# Fitting a Minibinder to a Transcriptional Regulator

The surface that the binder covered was mostly helical, with a hydrophobic middle rich in leucine and charged residues on either side. It belonged to a transcriptional regulator, of which this sequence may be a single domain.

Target: MPSQKLSKLELTIMEALWTQGASSIREIHDAFPKRGRPAYTTVQTMVYRLEAKEMVRRAKKISNAHIFEATITREAAERRLIDDLLGLFGGRAQPVMAHLIETGKLTMGDIKEAEKILRGLGKKDENA

The binder was a helical miniprotein of 88 residues.

Starting design: DDELEDEFEYMFEVFGSSGGLLFALLIYFFNDDYFGDSPESIRKAARAASALERFYRRKKREGKLSLYDKIAILLLIEALREIVRAAQ

The two are predicted to dock like this:
Amino acid sequence: MPSQKLSKLELTIMEALWTQGASSIREIHDAFPKRGRPAYTTVQTMVYRLEAKEMVRRAKKISNAHIFEATITREAAERRLIDDLLGLFGGRAQPVMAHLIETGKLTMGDIKEAEKILRGLGKKDENA
Amino acid sequence: DDELEDEFEYMFEVFGSSGGLLFALLIYFFNDDYFGDSPESIRKAARAASALERFYRRKKREGKLSLYDKIAILLLIEALREIVRAAQ
């Protein structure tokens, strides 16, 4: 099966929930950029479609507003797409990274910043 | 071309600060078969690579790219160019 297909609107809703946490429809609608923001009822319809797909659920009700939350993490949603991307490079990213370094598109400053990130990931594993 | 850059700008505005830009661009490109091997896919990949490179250079000049976004965009440009290169 191909990876999960989300429309741009559905993805924006999921991103709002992943970033700001459980939210009302109003809060989700407000997270859209003002430029090209869909109608409130469109967002509401998309949230209900995501609920029917079990990608969001109702967490609680405050006053007369339902509060929705994501049922899956961004990482779980990303995994298949990243694997597909890596397939375009023969299943490994290393030759592409080497190319970017050799052509100067990734700088020494970029490499030093990446090193800090990798060191942080190593420390996370030690604390687990 | 201008429409593509508008789409990239939307995705950057919505997903860039959260680290979700790679995921958003992947969905965009896979949903519309930008990595396919048909003549239409190859033409779309060439156009998208050029538009994404222009977008990348603009955001870099503006100082708006995190390392993660820089790597994500550069990987996607190379993937799109590989589609075109493999067709030659």

Every structure and binding effect described here came from computation, and none was measured.

At the start, the binder's first helix lay against target K8, T12 and E15. Its second helix covered target L11, W18, L81 and L85, and its fourth reached the region around target F89, K105 and D110. Each variant was made from, and compared with, the best design up to that point, called the parent sequence.

## 1. E9Q, L26W and E78Y

The first variant combined E9Q, L26W and E78Y, and it underperformed in silico. Binder E9 had only grazed target R35, but L26 had rested against target L81, I82 and L85, and binder E78 had formed a salt bridge with target K105. The model could not place the variant reliably. A bulky tryptophan or a lost charge pair might have been responsible.

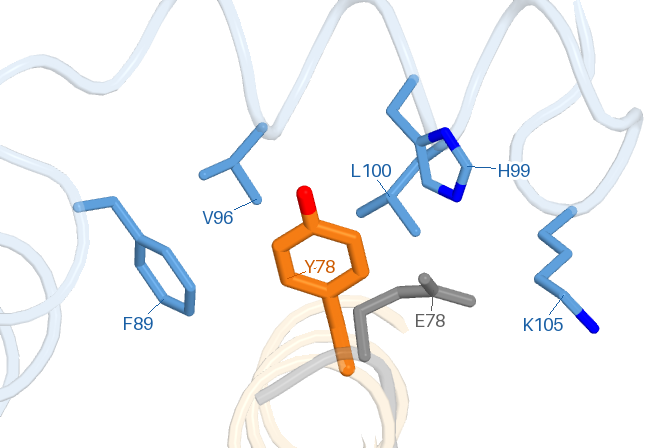
Binder swap E78Y is shown near target F89, L100 and K105, with the old side chain gray, the new one orange and target residues blue. Here and below, any dashes link polar atoms that lie close in one sampled model; a bond that most other predictions lack is treated as absent in the text.

## 2. Y68R and E82R

For Y68R with E82R, both in helix 4, the predicted effect was positive. Binder Y68 had made no lasting contact, whereas R68 formed a salt bridge with target E78 and leaned on target I117. Binder E82 had merely brushed target L88, while R82 lay against target F89. Arginine's long, flexible chain plausibly offered useful reach, although neither swap could be credited alone. Both were carried forward.

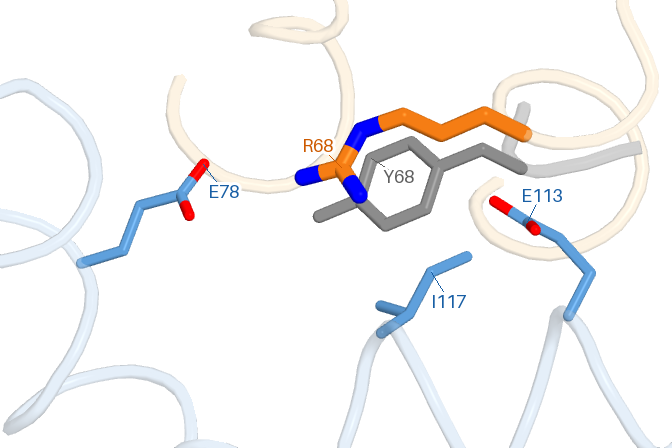
Binder swap Y68R is shown with target E78, E113 and I117.

## 3. M11Y

The single swap M11Y, in helix 1, was predicted to improve binding. The methionine had found no steady partner, but the tyrosine settled against target K8. An aromatic ring can lie along the hydrocarbon stem of a lysine, which may explain the gain. Binder F30 also regained its contact with target L81, and Y11 joined the parent sequence.

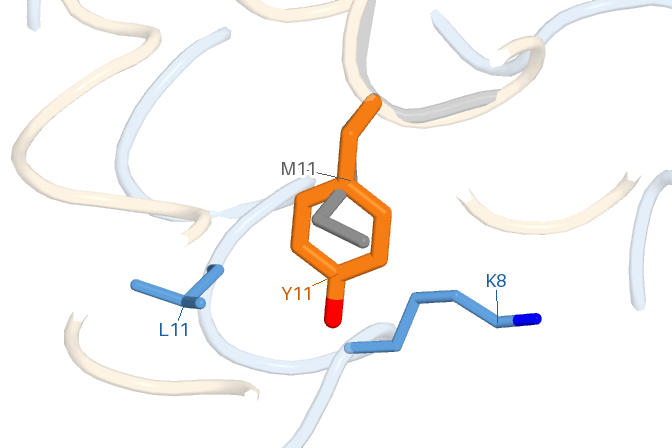
Binder swap M11Y is shown with target K8 and L11.

## 4. F15Y, F23H and L75M

A variant carrying F15Y, F23H and L75M was far less likely to bind, by the model. Binder F15 had covered target L11, T12 and E15, F23 had nestled among target L11, W18 and L81, and L75 had met target F89 and L118. No dependable bound structure emerged. A polar histidine in the greasy surroundings of position 23 was a reasonable suspect, but it was never tested alone.

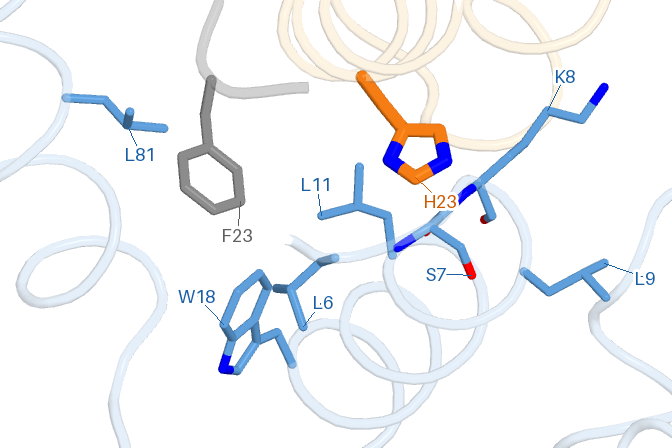
Binder swap F23H is shown near target L11, W18 and L81, with the variant laid onto the earlier design's pose.

## 5. F30H

In helix 2, F30H was predicted to be harmful. The phenylalanine had spanned target L81 and D84, and the histidine kept only L81. Farther away, binder I71 lost touch with target E113. The smaller, more polar ring probably covered this edge of the hydrophobic patch less well, and F30 stayed.

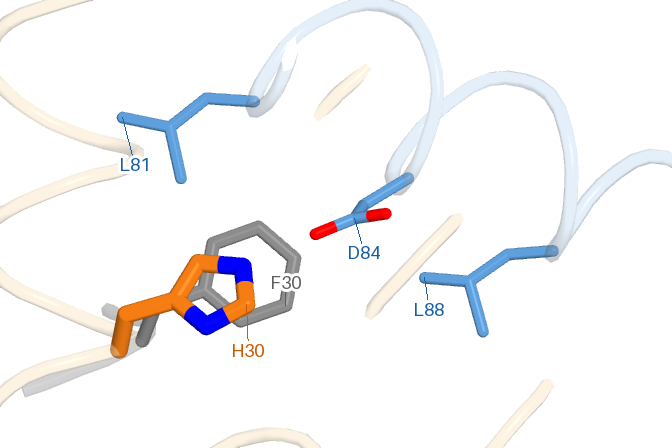
Binder swap F30H is shown with target L81, D84 and L88.

## 6. S18W

The predicted effect of S18W was strongly negative. In the parent sequence, this helix 1 serine had made a hydrogen bond to target E15. With tryptophan there, the model found no trustworthy arrangement of the two proteins. The swap removed a hydroxyl and added a great deal of bulk, and either change could have mattered.

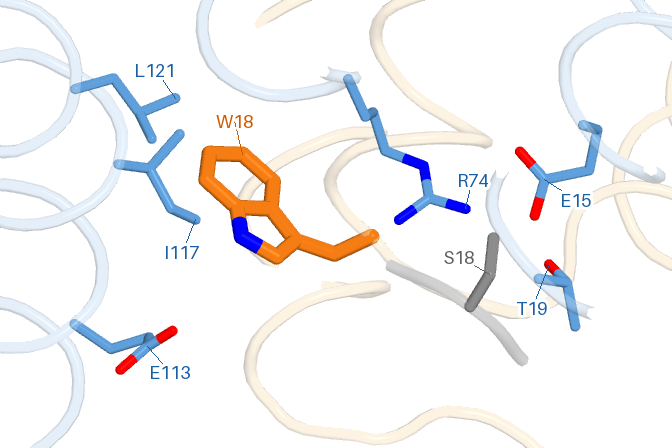
Binder swap S18W is shown near target E15, T19 and R74, with the variant superimposed on the earlier design's pose.

## 7. V14M, L67H and R82V

Together, V14M, L67H and R82V were predicted to impair binding severely. Binder V14 had sat against target T12 and P33, L67 against target D110 and E113, and R82 against target F89. The swaps thus altered separate parts of the interface at once. Since the variant's placement was uncertain, the loss could not be traced to any one of them.

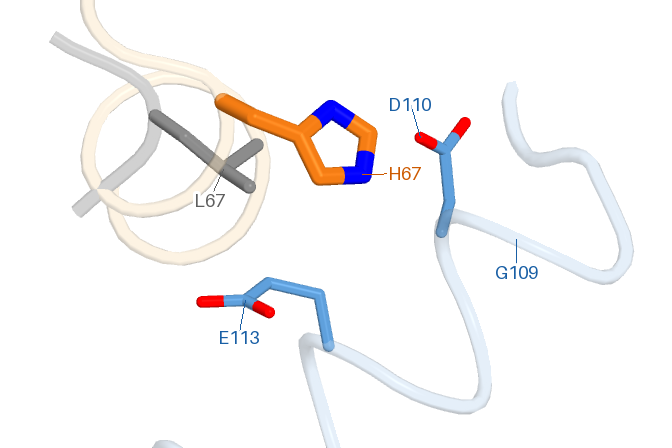
Binder swap L67H is shown with target G109, D110 and E113.

## 8. N31M and K70T

The variant with N31M and K70T underperformed badly in silico. Binder N31 had hydrogen-bonded to the backbone of target L6, whereas methionine merely rested on target K5. Binder K70 had bonded to the backbone of target K105 and paired with target D110, and the shorter threonine held neither. The salt bridge from binder E13 to target R35 also disappeared. These polar links probably mattered collectively.

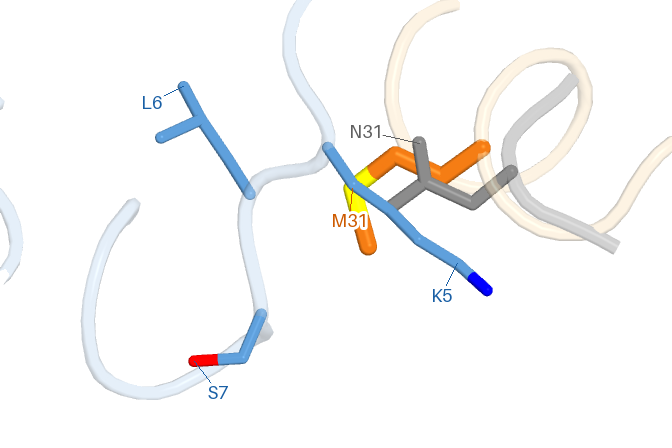
Binder swap N31M is shown with target K5, L6 and S7.

## 9. S18E

With S18E, the design was less likely to bind, by the model. The serine's hydrogen bond to target E15 gave way to two negative charges side by side, and binder V14 slipped off target T12. Repulsion was a likely contributor. Taken with the tryptophan result, this suggested that position 18 suited a small hydrogen-bond donor, and the serine remained.

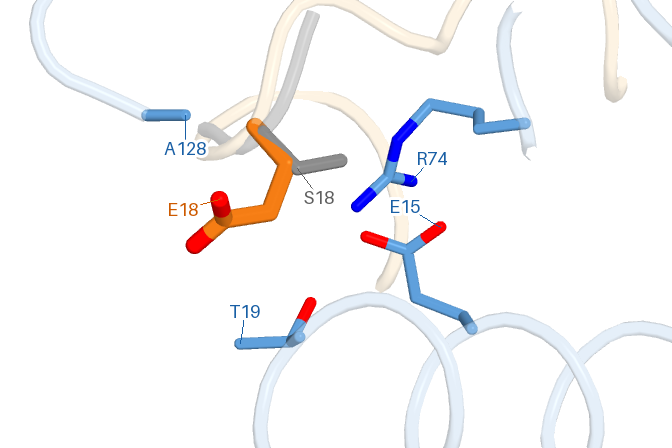
Binder swap S18E is shown with target E15, T19 and R74.

## 10. F15H, I27V and D69N

The combination of F15H, I27V and D69N outperformed the parent sequence in silico. Binder H15 still lay against target L11 and E15, giving up T12 but adding a hydrogen bond to E15. Binder V27 kept the isoleucine's contacts with target L6, L11 and L81, and position 69 had no steady partner before or after.

The new hydrogen bond was an attractive explanation, although no variant isolated it. The predicted gain came despite the loss of the salt bridge between binder E13 and target R35. All three swaps were kept.

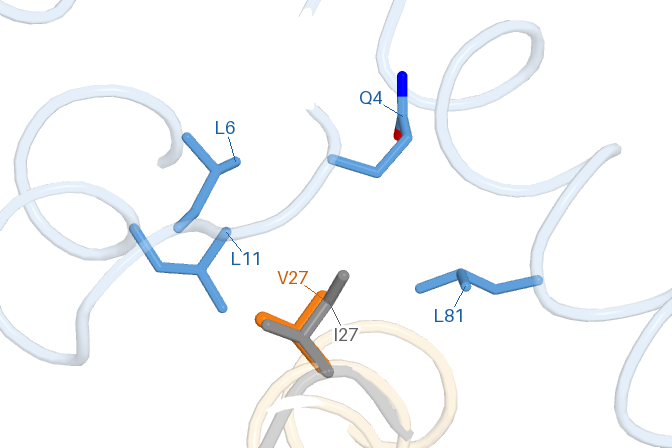
Binder swap I27V is shown with target L6, L11 and L81.

## 11. A79L

In helix 4, A79L had a negative predicted effect. Leucine touched target F89, just as alanine had, but its neighbors suffered: binder L75 lost target F89 and M97, and binder L22 lost target L85. The larger side chain may have acted as a wedge between closely fitted surfaces.

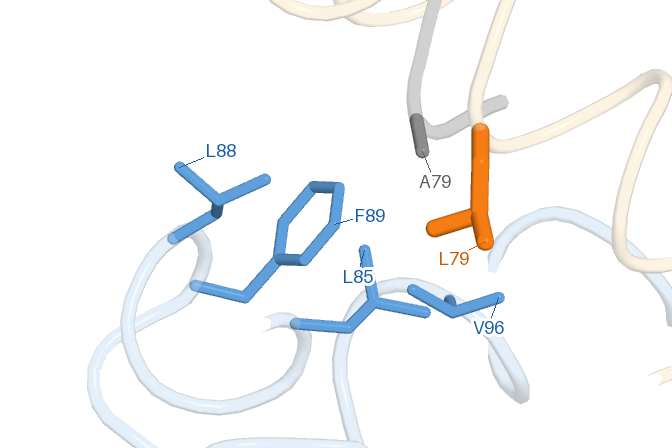
Binder swap A79L is shown with target L85, L88, F89 and V96.

## 12. L26R

The swap L26R was predicted to be very harmful. This helix 2 leucine had covered target L81 and L85. Arginine retained L81 and even formed a salt bridge with target D84, but it let go of L85, and binder F30 came away from target L81. A new charge pair apparently could not repay the cost of disturbing the hydrophobic center.

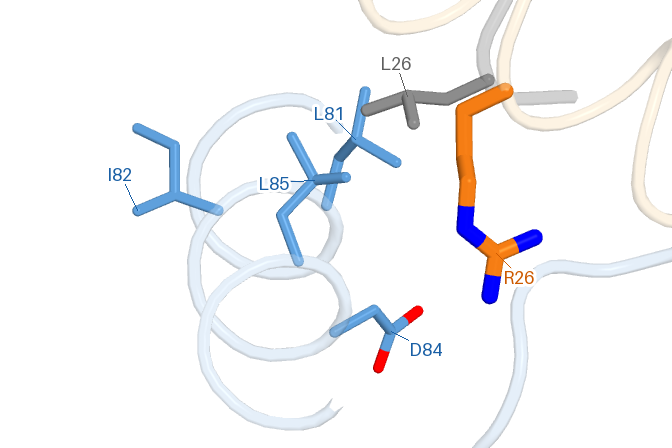
Binder swap L26R is shown with target L81, I82, D84 and L85.

## 13. E53R

Reversing a charge in helix 3 with E53R was predicted to be harmless, though no real help. The glutamate had formed a salt bridge with target K105, while arginine made no consistent contact. That bridge seemed to contribute little, as is common for charge pairs that water can reach. The parent sequence kept E53.

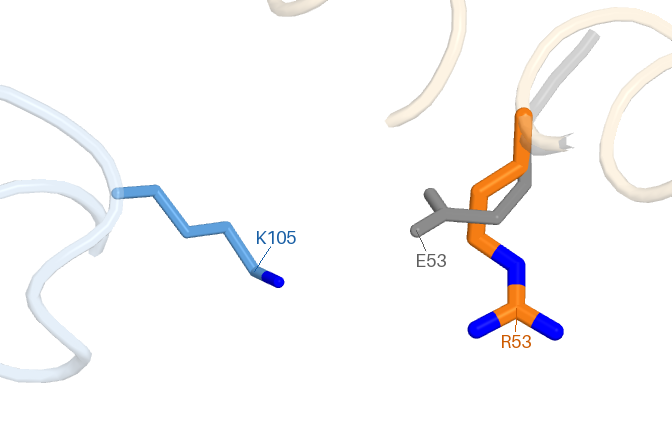
Binder swap E53R is shown with target K105.

## 14. V14L, F23V and F35Y

When V14L, F23V and F35Y came together, the predicted effect was sharply negative. Binder V14 had fitted against target T12, E15 and P33, F23 had filled the site around target W18, and the loop residue F35 had touched target L88. The model settled on no convincing complex. Valine could hardly have matched the reach of the ring at position 23, but the other swaps may have contributed too.

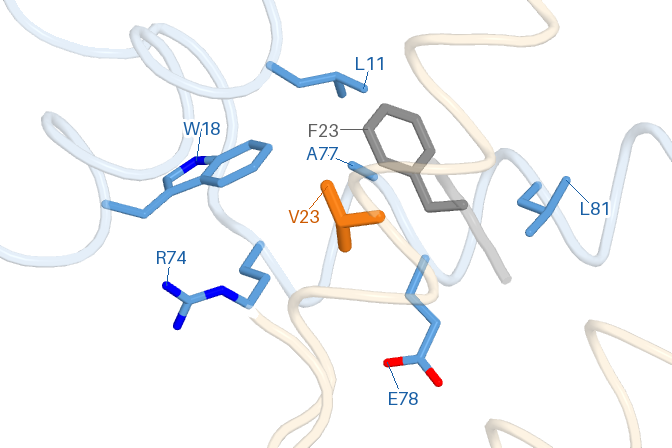
Binder swap F23V is shown with target L11, W18, A77, E78 and L81.

## 15. A79M and R82Q

Pairing A79M with R82Q was predicted to impair binding. Both new side chains still met target F89, and the methionine also reached target L85. Some contacts appeared elsewhere, but binder L22, V27 and L75 lost target L85, L81 and F89, respectively. The losses at L22 and L75 echoed A79L and hinted again at crowding, though a role for the glutamine could not be excluded.

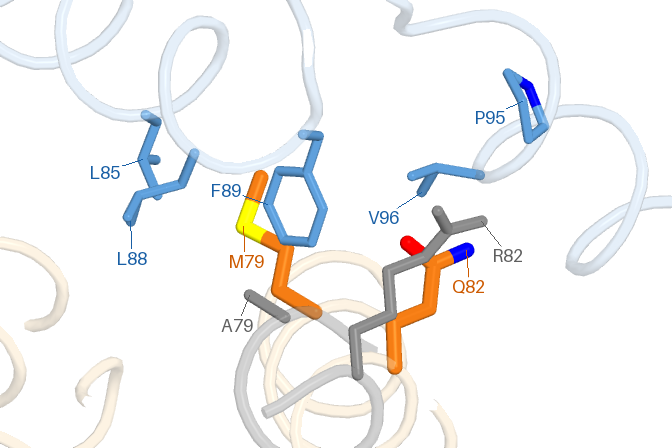
Binder swaps R82Q and A79M are shown with target L85, L88, F89, P95 and V96.

## 16. E53F

The predicted effect of E53F was roughly neutral. The salt bridge to target K105 vanished, and the phenylalanine found no stable partner in its place. An acidic, a basic and an aromatic residue had now fared alike here, suggesting that position 53 carried little of the interface. The swap was not adopted.

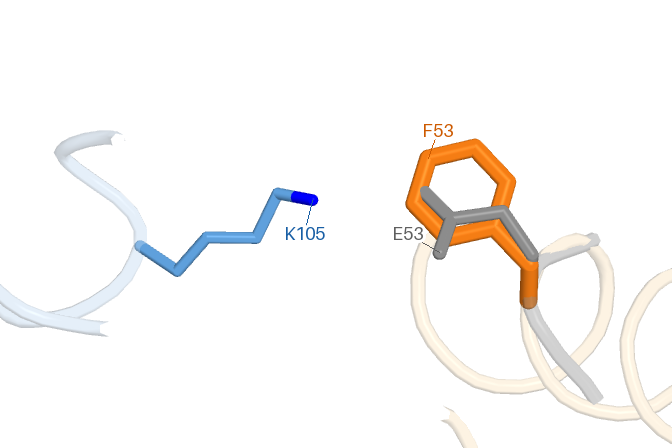
Binder swap E53F is shown with target K105.

## 17. R68Y

Restoring the original tyrosine with R68Y left the design about as likely to bind, by the model. By this stage, binder R68 rested on target I117 without its earlier salt bridge, and the tyrosine only skimmed that isoleucine. This hinted that E82R had mattered more in the second variant, although the surrounding sequence had since changed. R68 was retained.

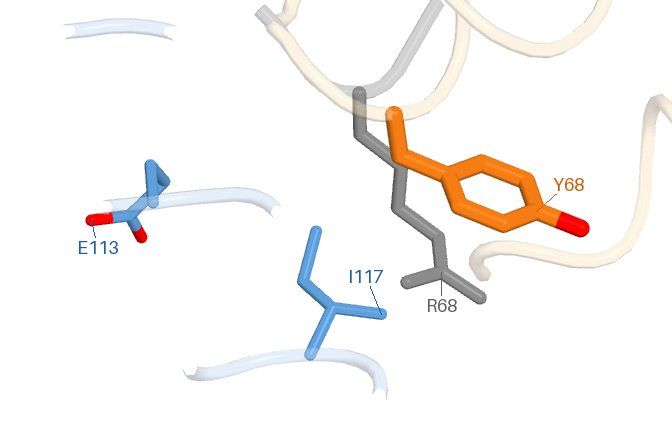
Binder swap R68Y is shown with target E113 and I117.

## 18. Y10F and H15D

With Y10F and H15D, the variant underperformed by a wide margin in silico. Binder Y10 had hydrogen-bonded to target T12 and lain against target K8 and P33, whereas phenylalanine, lacking the hydroxyl, scarcely reached T12. Binder D15 put a negative charge beside target E15, and the hydrogen bonds to that glutamate from binder positions 15 and 18 were lost. Either swap could have hurt, and neither was kept.

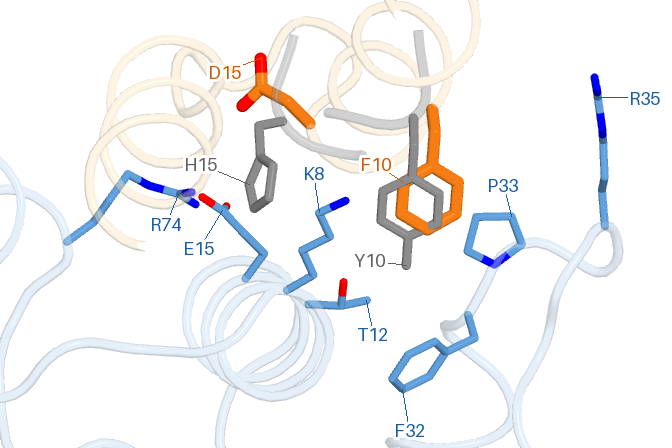
Binder swaps Y10F and H15D are shown with target K8, T12, E15 and P33.

## The final design and what the target wanted

The best design overall was the tenth variant, which carried M11Y, F15H, I27V, Y68R, D69N and E82R. It far outperformed the starting design in silico, and its interface was predicted with confidence.

Final design: DDELEDEFEYYFEVHGSSGGLLFALLVYFFNDDYFGDSPESIRKAARAASALERFYRRKKREGKLSLRNKIAILLLIEALRRIVRAAQ

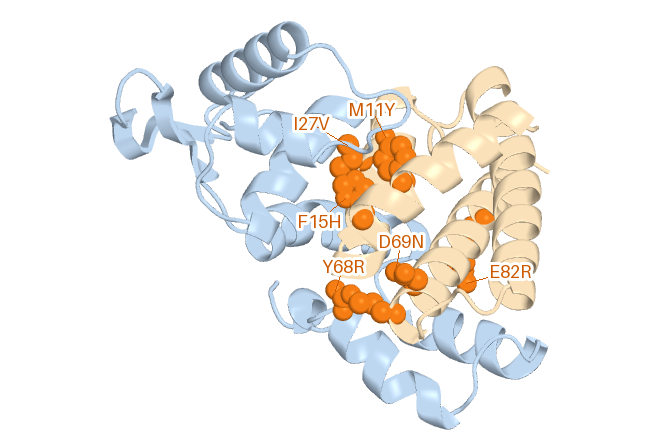
The whole final complex is shown with the target pale blue, the binder pale orange and the side chains that differ from the start as orange spheres.

At the center, the predictions favored hydrophobic side chains on helix 2, with binder F23, L26, V27 and F30 covering the patch formed by target L11, W18, L81 and L85. Arginine at 26 and histidine at 30 were each predicted to be harmful. The case for a large ring at 23 rested on its contacts and on variants with several swaps.

Along helix 1, they favored a tyrosine at 11 against target K8, and hydrogen-bond donors for target T12 and E15, supplied by binder Y10, H15 and a small S18. Both variants that put an acid beside target E15 fared worse. Binder N31 and K70, which bonded to the target's backbone, also appeared worth preserving, though they were only changed together.

Along helix 4, the favored arrangement was a small alanine at 79, with binder L75 and R82 against target F89. Binder positions 53 and 68 tolerated the swaps tried. Overall, the predictions favored keeping the center nonpolar and offering donors to the target's polar edge, while avoiding bulk at 18 and 79, charge at 26 and negative charge near target E15.